# Minibinder mutants against a Micrococcaceae 2',5' RNA ligase

The target is a 2',5' RNA ligase from Micrococcaceae.

Target sequence: MRSIELVFDDDTESAVRADWVRLAEAGLPSLAGHTGASNRPHLTLAAGAELFVPPLHAFEGALPLSVDFSGVQVFAAGRDKYVLARSVVLTTPLRKVHQRLHREIGGAVPQTLPGAWTPHVTLARRLTGEQLGKAMDLLDLRLGGTIVAARLWDSTTRSVTGL

Starting binder sequence: LTEAEREENREIADAQMDQADDYGISLESLIPYMTDDERAEMARILDALETNPELSKEEVQELLERRGGIMNRANRRQRAQ

Folding the sequences together gives this model.
Amino acid sequence: MRSIELVFDDDTESAVRADWVRLAEAGLPSLAGHTGASNRPHLTLAAGAELFVPPLHAFEGALPLSVDFSGVQVFAAGRDKYVLARSVVLTTPLRKVHQRLHREIGGAVPQTLPGAWTPHVTLARRLTGEQLGKAMDLLDLRLGGTIVAARLWDSTTRSVTGL
Amino acid sequence: LTEAEREENREIADAQMDQADDYGISLESLIPYMTDDERAEMARILDALETNPELSKEEVQELLERRGGIMNRANRRQRAQ
């Protein structure tokens, strides 16, 4: 699986990592337990097993961007399990970067295409409904920040390429 | 294989599933959208990843390419409904 991801400045990254730590300290599932250097808060723009990534122009002159986190998203992840993420406001500049990217690439999964994309930053995976309720007590639901770079992540080779 | 190499292989296999979870793509939700041949192949892939600690990195990567392909095709069928 390959993905094109946006990453944040140091202050924004620290704020999201603090979310991960708060969840872990409460005994909840959290991304804080992942120690790899590639484990960073990120916003996925596109993903796919057969993602075609030519030389890209979508990010030229487009970064840095402001980011607003406004609320949360929850995804079903099998029987009685959920993924918890911070929702990202789909501002016009972010929407345009995302649309430009998808004109240049191919093979992206439908959930990441324009019109279907719900931008988010993952906080925890495989929460039960009870754990999800506890997690909501620990989060400030509004957070602002800055997107500074794009990367290509390949989960098969565990490699990161700057874009 | 060393212990470090086995752990790396496990982390590679787990990362593929963790990434799919981020999009709400669970293996359980895709099973109804697999062909009979794809279900059988998926079962063999999952068994090999779980029970064979001596798989090389290249063998794990090949299994994950096949798993990813099955999941991608099943996901496209699910979304088309």
């Amino acid at each position: 699986m390959r993905s094109i991801e946006l990453v944040f400045d140091d202050d924004t990254e620290s704020a999201v990592r603090a979310d991960w730590v708060r969840l872990a300290e409460a005994g909840l599932p959290s991304l804080a337990g992942h120690t790899g250097a590639s484990n960073r808060p990120h916003l996925t723009l596109a993903a796919g097993a057969e993602l075609f990534v030519p030389p890209l122009h979508a990010f030229e002159g487009a970064l840095p961007l402001s980011v607003d986190f406004s609320g949360v998203q929850v995804f079903a992840a099998g029987r009685d399990k959920y993924v918890l993420a911070r929702s990202v406001v789909l501002t016009t500049p972010l929407r345009k970067v995302h649309q430009r990217l998808h004109r240049e690439i191919g093979g992206a999964v439908p959930q990441t295409l324009p019109g279907a994309w719900t931008p988010h930053v993952t906080l925890a995976r495989r929460l039960t409904g009870e754990q999800l309720g506890k997690a909501m007590d620990l989060l400030d639901l509004r957070l602002g920040g800055t997107i500074v770079a794009a990367r290509l992540w390949d989960s098969t080779t565990r490699s990161v390429t700057g874009l | 294989l060393t212990e470090a190499e086995r752990e790396e292989n496990r982390e590679i296999a787990d990362a593929q599933m963790d990434q799919a979870d981020d999009y709400g793509i669970s293996l359980e939700s895709l099973i109804p959208y697999m062909t009979d041949d794809e279900r059988a192949e998926m079962a063999r892939i999952l068994d090999a990843l779980e029970t064979n600690p001596e798989l090389s990195k290249e063998e794990v990567q090949e299994l994950l390419e096949r798993r990813g392909g099955i999941m991608n095709r099943a996901n496209r069928r699910q979304r088309a409904q």

All structures and outcomes here come from computed predictions of the interface, and none is measured.

## Helix 1 and the surface around target Met1

The first mutant, Q16S, shortens a glutamine in binder helix 1 that only grazes target Met1 and Ser155. The computed result is much weaker binding than for the starting design, which remains the parent (the best design so far, from which each mutant is made). The mutant cannot be placed reliably on the target, and such light original contacts do not explain the loss.

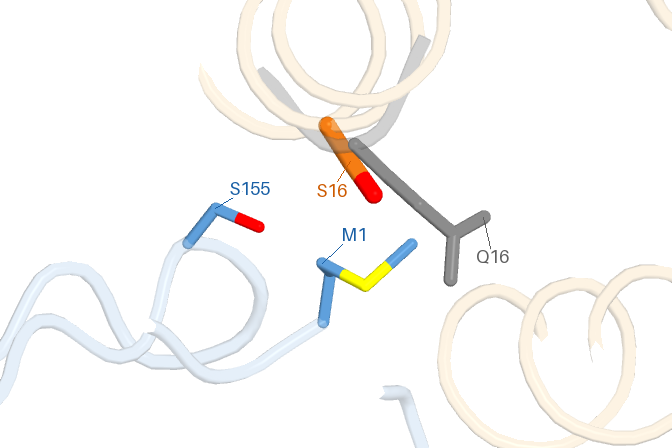
Q16S near target Met1 and Ser155, with the old side chain in gray, the new one in orange and target residues in blue. These views use one predicted model apiece and draw its polar contacts as dashes; the discussion ignores those that don't recur across predictions.

Q16P/D21E puts proline at the same position and lengthens binder Asp21, which forms a salt bridge with target Arg126. The pair is predicted to hurt binding, and no dependable complex emerges. Proline lacks the backbone NH that a helix uses for hydrogen bonding, making it the likelier cause, though this mutant cannot separate the two.

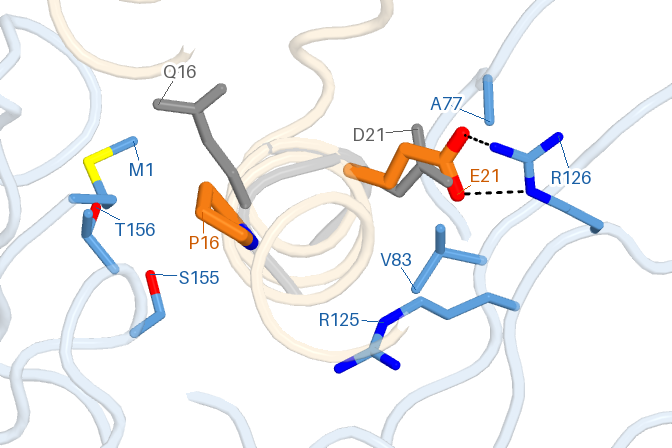
Q16P/D21E, with target residues including Met1, Arg126 and Ser155.

Y23L replaces a helix 1 tyrosine that rests against target Thr44, Ala47 and Thr112. Modelled binding improves greatly, and this mutant becomes the parent. Leu23 keeps the contacts with target Thr44 and Ala47 and trades Thr112 for Met1. A smaller aliphatic side chain probably fits this patch better than a rigid ring tipped with a hydroxyl.

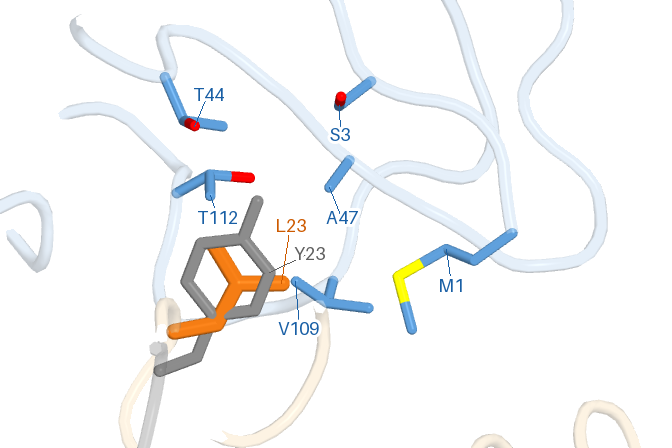
Y23L among target Met1, Thr44, Ala47 and Thr112.

## Helix 4, the loop after helix 1, and binder Gln19

R79F exchanges a helix 4 arginine that lies against target Pro110 and Gln111. Computed binding is essentially unaltered, so the parent keeps arginine. Phe79 covers the same target residues, suggesting that this contact does not need a positive charge.

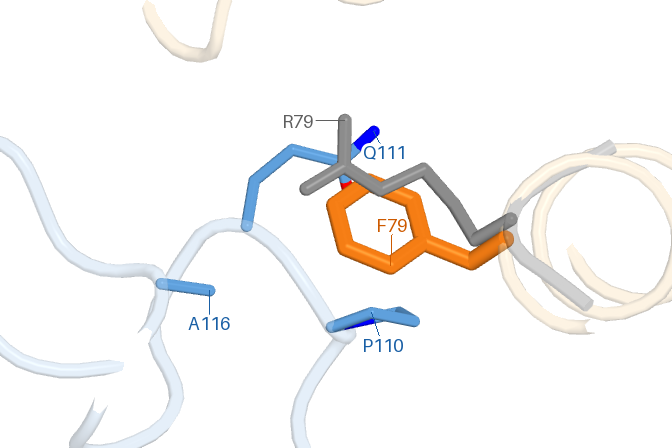
R79F beside target Pro110, Gln111 and Ala116.

S26Y/R79Q changes that arginine to glutamine and enlarges binder Ser26, a loop residue touching target Ala77. In the prediction, the pair hurts binding badly. There is no trustworthy pose to inspect. Tyrosine may be too bulky for the loop site, but neither mutation is isolated.

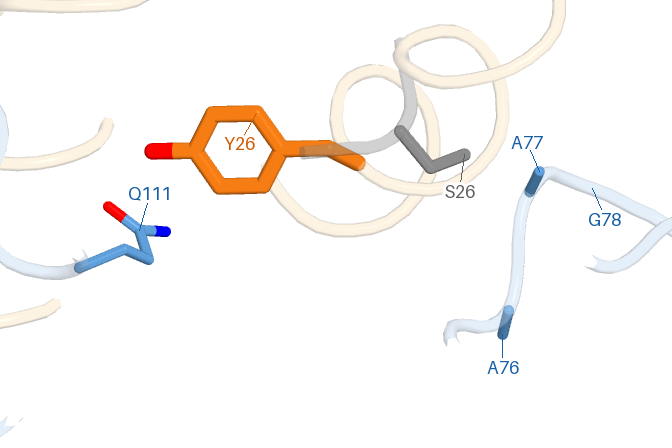
S26Y laid onto the parent's pose, near target Ala76, Ala77, Gly78 and Gln111.

Q19L removes the amide of a helix 1 glutamine that contacts target Met1 and hydrogen-bonds to Ser3 and Ser155. Predicted binding holds steady, and the parent is unchanged. Leu19 sits against target Met1 and Ser3, so nonpolar contact may make up for the lost hydrogen bonds.

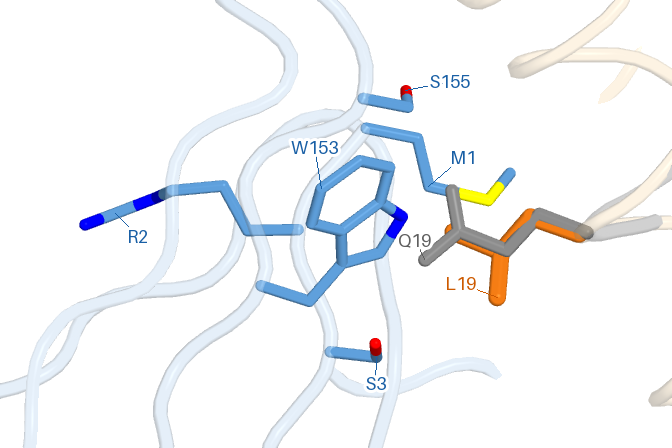
Q19L with target Met1, Ser3, Trp153 and Ser155.

Q61M/N75S alters helix 4, where Gln61 leans on target Thr156 and Asn75 hydrogen-bonds to target Gln111. The calculation gives much weaker binding. Yet Met61 and Ser75 make the same kinds of contact with the same partners, so the contacts explain neither the drop nor which mutation causes it.

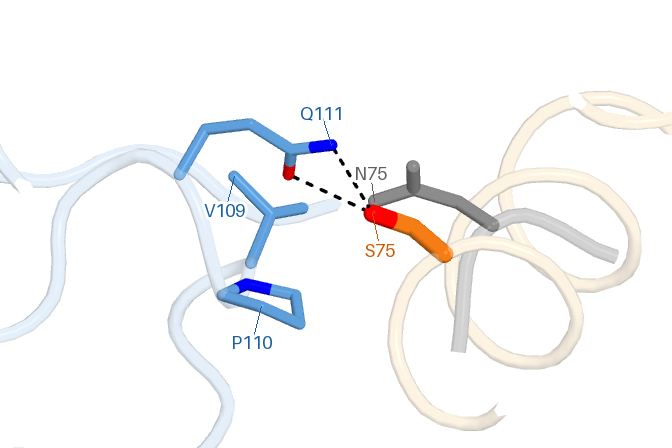
N75S next to target Val109, Pro110 and Gln111.

## The acidic end of helix 1

D22Q/S26Y pairs the loop tyrosine, beside target Ala77, with a change at binder Asp22. This aspartate forms a salt bridge with target Arg125, a hydrogen bond and close contact with Thr122, and a backbone hydrogen bond with His120. The mutations are predicted to hurt binding severely, leaving no reliable bound arrangement. Lost charge pairing and added loop bulk could both contribute.

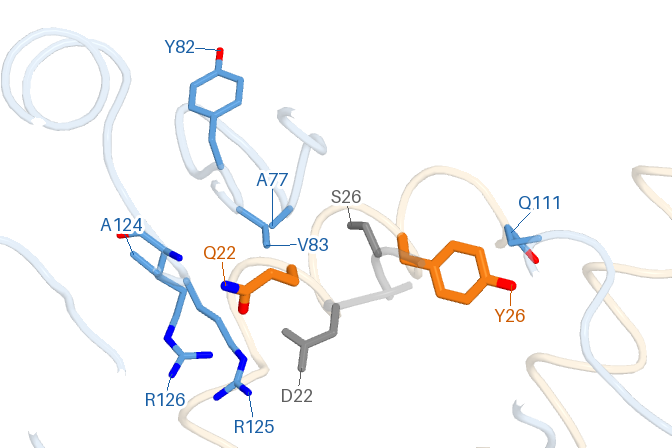
D22Q/S26Y laid onto the parent's pose, with target Ala77, Gln111, Arg125 and Arg126.

Q19H/D22P replaces that same aspartate along with Gln19, the binder's link to target Met1, Ser3 and Ser155. Modelled binding deteriorates sharply versus the parent, and the binder's placement is again uncertain. Proline removes the carboxylate and probably distorts helix 1, while the histidine's share is unknown.

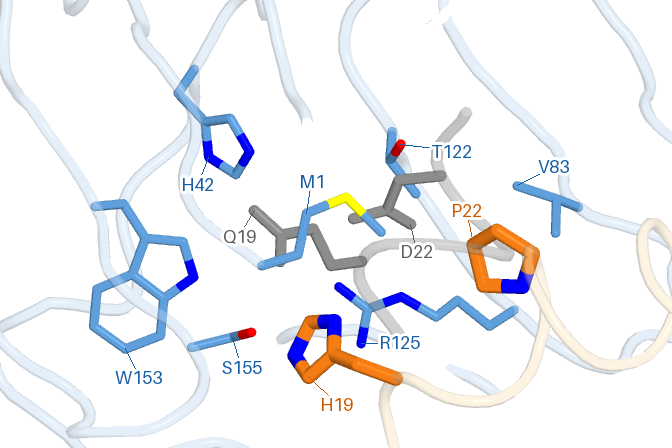
Q19H/D22P laid onto the parent's pose, with target Met1, Thr122, Arg125 and Ser155.

D21E, now alone, lengthens the binder acid that pairs with target Arg126. Computed binding is about the same, and the mutation is not carried forward. Glu21 keeps the salt bridge and also reaches target Ala77. Either acid seems able to meet the flexible arginine.

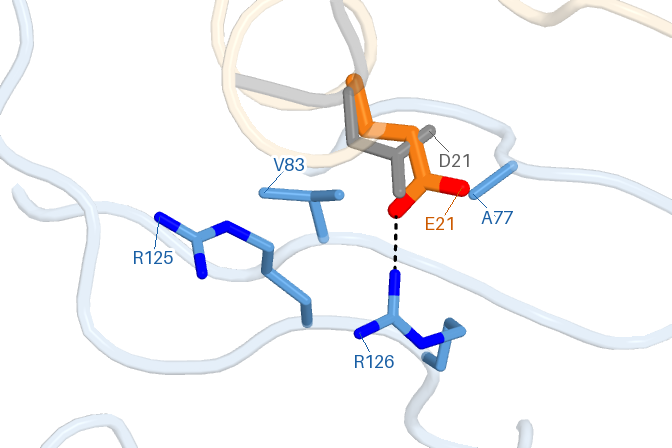
D21E with target Ala77, Val83, Arg125 and Arg126.

## The face toward target Ser155, Thr156 and Arg158

Q16P, also alone, replaces the glutamine that brushes target Met1 and Ser155. It is predicted to hurt binding. Pro16 settles against target Ser155, but binder Ile12 loses target Thr156 and Arg158, and binder Asp22 loses its hydrogen bond to target Thr122. Losses on both sides of the proline suggest a disturbed helix, which could also account for Q16P/D21E.

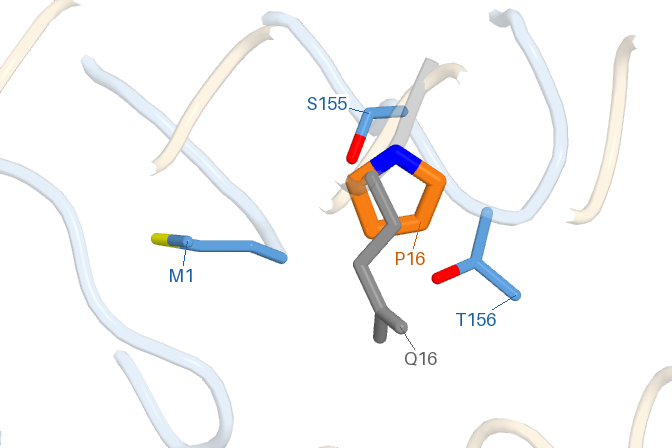
Q16P near target Met1, Ser155 and Thr156.

I12L/Q19Y changes the isoleucine lying against target Thr156 and Arg158, and the glutamine bonded to target Ser3 and Ser155. Predicted binding falls below the parent's. Leu12 has no lasting contact, while Tyr19 meets target Met1 and Ala47 and hydrogen-bonds to the backbone of Arg2 and Gly48. Binder Glu11 loses its salt bridge to target Arg158, and binder Leu23 and Ser26 leave target Thr44 and Ala77, respectively. The ring may gain its contacts by displacing helix 1, although I12L could contribute.

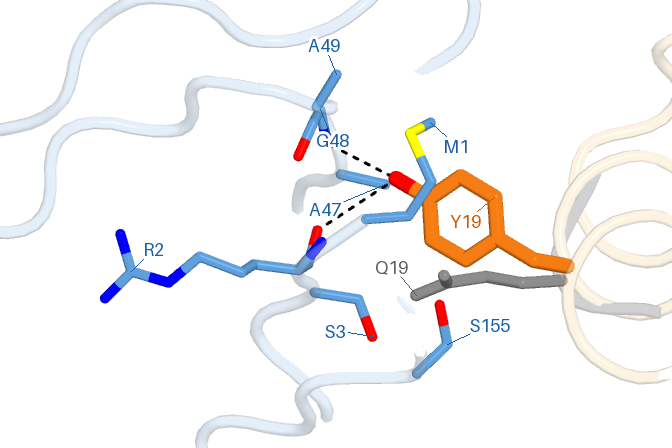
Q19Y in the I12L/Q19Y mutant, with target Met1, Arg2, Ala47 and Gly48.

Q19Y/R76V combines that tyrosine with a change at helix 4 Arg76, which touches target Pro110 and hydrogen-bonds to the backbone of Ala108. Computed binding is weaker. Tyr19 repeats its contacts, Val76 finds no stable partner, binder Ile12 loses target Thr156 and Arg158, and binder Leu23 again leaves target Thr44. The recurring losses hint that tyrosine shifts the helix, but neither mutant tests it alone.

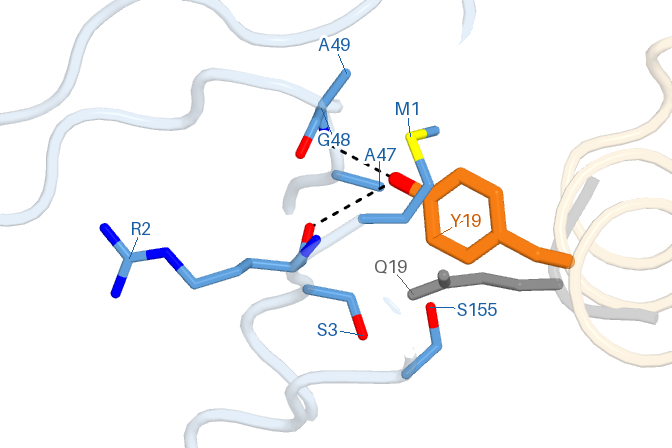
Q19Y in the Q19Y/R76V mutant, with target Met1, Arg2, Ala47 and Gly48.

Q16S/R79S shortens both the glutamine near target Met1 and Ser155 and the arginine on target Pro110 and Gln111. The pair neither helps nor hurts predicted binding, and the parent stays. Ser16 still skims the same residues, Ser79 retains only target Pro110, and binder Leu23 loses target Ala47. The contacts do not explain why Q16S is tolerated here after its large cost in the starting design; Y23L or R79S may alter its effect.

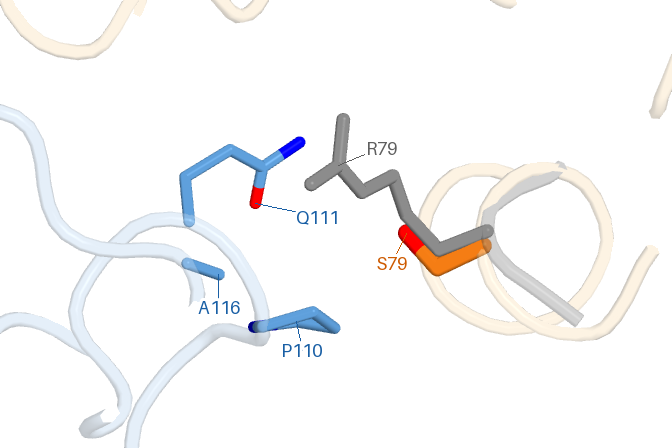
R79S beside target Pro110, Gln111 and Ala116.

E11Q neutralizes a helix 1 glutamate that lies along target Arg158 and forms a salt bridge with it. Modelled binding stays level with the parent, which keeps Glu11. Gln11 remains against the arginine and hydrogen-bonds to it, apparently an adequate substitute for the charge pair.

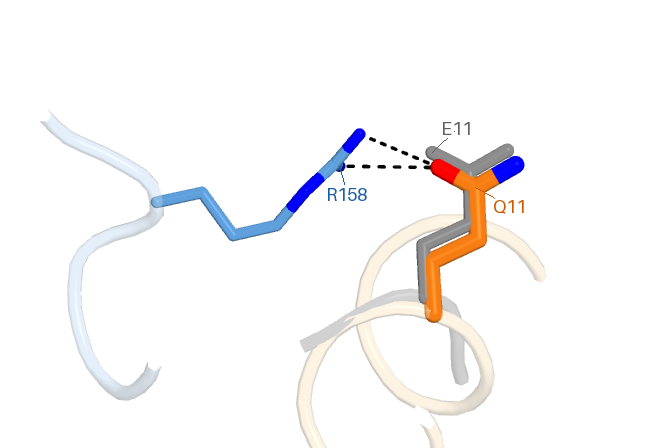
E11Q facing target Arg158.

## The flank of helix 4 and binder Asp22

L64V/R79F shrinks helix 4 Leu64, which has no persistent target contact, and replaces the arginine on target Pro110 and Gln111. Computed binding is tighter, and this mutant becomes the parent. Val64 lightly touches target Thr156, and Phe79 keeps the arginine's partners. Binder Asn72 gains target Ala49, while binder Ile12 and Ser26 lose target Thr156 and Ala77, respectively. Since R79F alone is neutral, the gain probably comes from L64V or from the combination, perhaps through a small shift of helix 4.

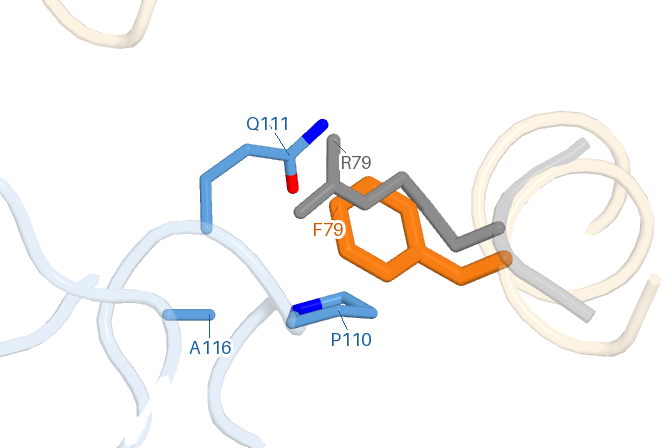
R79F in the L64V/R79F mutant, with target Pro110, Gln111 and Ala116.

D22Q, by itself, replaces the aspartate that engages target His120, Thr122 and Arg125. In the prediction it hurts binding. Gln22 keeps the backbone bond to target His120, still touches Thr122 and adds a hydrogen bond to His42, but the Arg125 salt bridge and Thr122 hydrogen bond disappear. Binder Ala15, Gln19 and Asp21 gain contacts, while Leu23 loses target Met1. The additions apparently cannot replace the carboxylate's interactions.

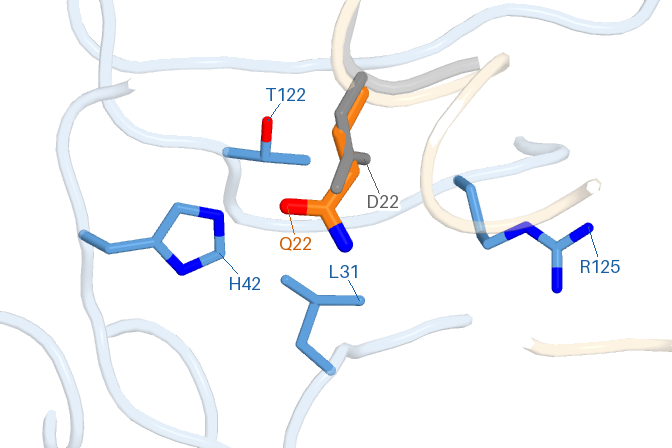
D22Q among target Leu31, His42, Thr122 and Arg125.

G69V adds a side chain at a helix 4 glycine with no regular partner on the target. Predicted binding improves over the parent, and the mutation is kept. Val69 rests against target Glu50, and binder Asn72 gains a hydrogen bond to that glutamate, although binder Leu23 loses target Met1. Valine probably fills empty space beside this target loop and extends the interface.

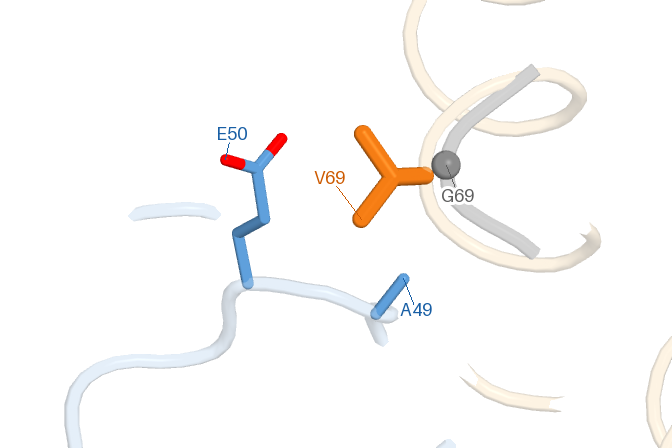
G69V beside target Ala49 and Glu50.

## The whole interface

The best design overall is Y23L/L64V/G69V/R79F, with a confidently modelled interface and far better predicted binding than the starting design.

Final binder sequence: LTEAEREENREIADAQMDQADDLGISLESLIPYMTDDERAEMARILDALETNPELSKEEVQELVERRGVIMNRANRRQFAQ

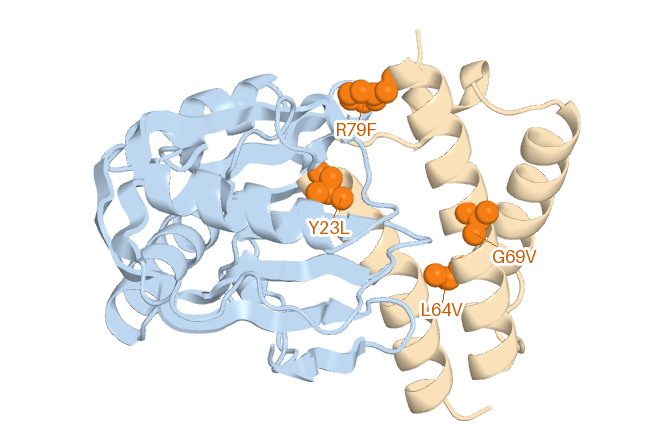
The final complex, with the target in pale blue, the binder in pale orange and the side chains changed by Y23L/L64V/G69V/R79F as orange spheres.

The predictions favor an unbroken helix 1 that presents acids to the target's arginines. Binder Asp18 and Asp22 pair with target Arg125, and position 22, which also bonds to target Thr122, prefers aspartate to glutamine. Position 21 accepts either acid opposite target Arg126, and position 11 accepts glutamate or glutamine opposite target Arg158. Leucine is strongly favored over tyrosine at position 23, against target Thr44 and Ala47, while position 19 takes glutamine or leucine beside target Met1.

On helix 4, the predictions favor valine at 69 against target Glu50, and valine at 64 together with phenylalanine at 79, which lies on target Pro110 and Gln111. They disfavor proline in helix 1, and serine at 16 is risky depending on its context. With evidence only from paired mutations, they also favor keeping binder Ile12, Gln61, Asn75 and Arg76, and avoiding aromatic rings at positions 19 and 26.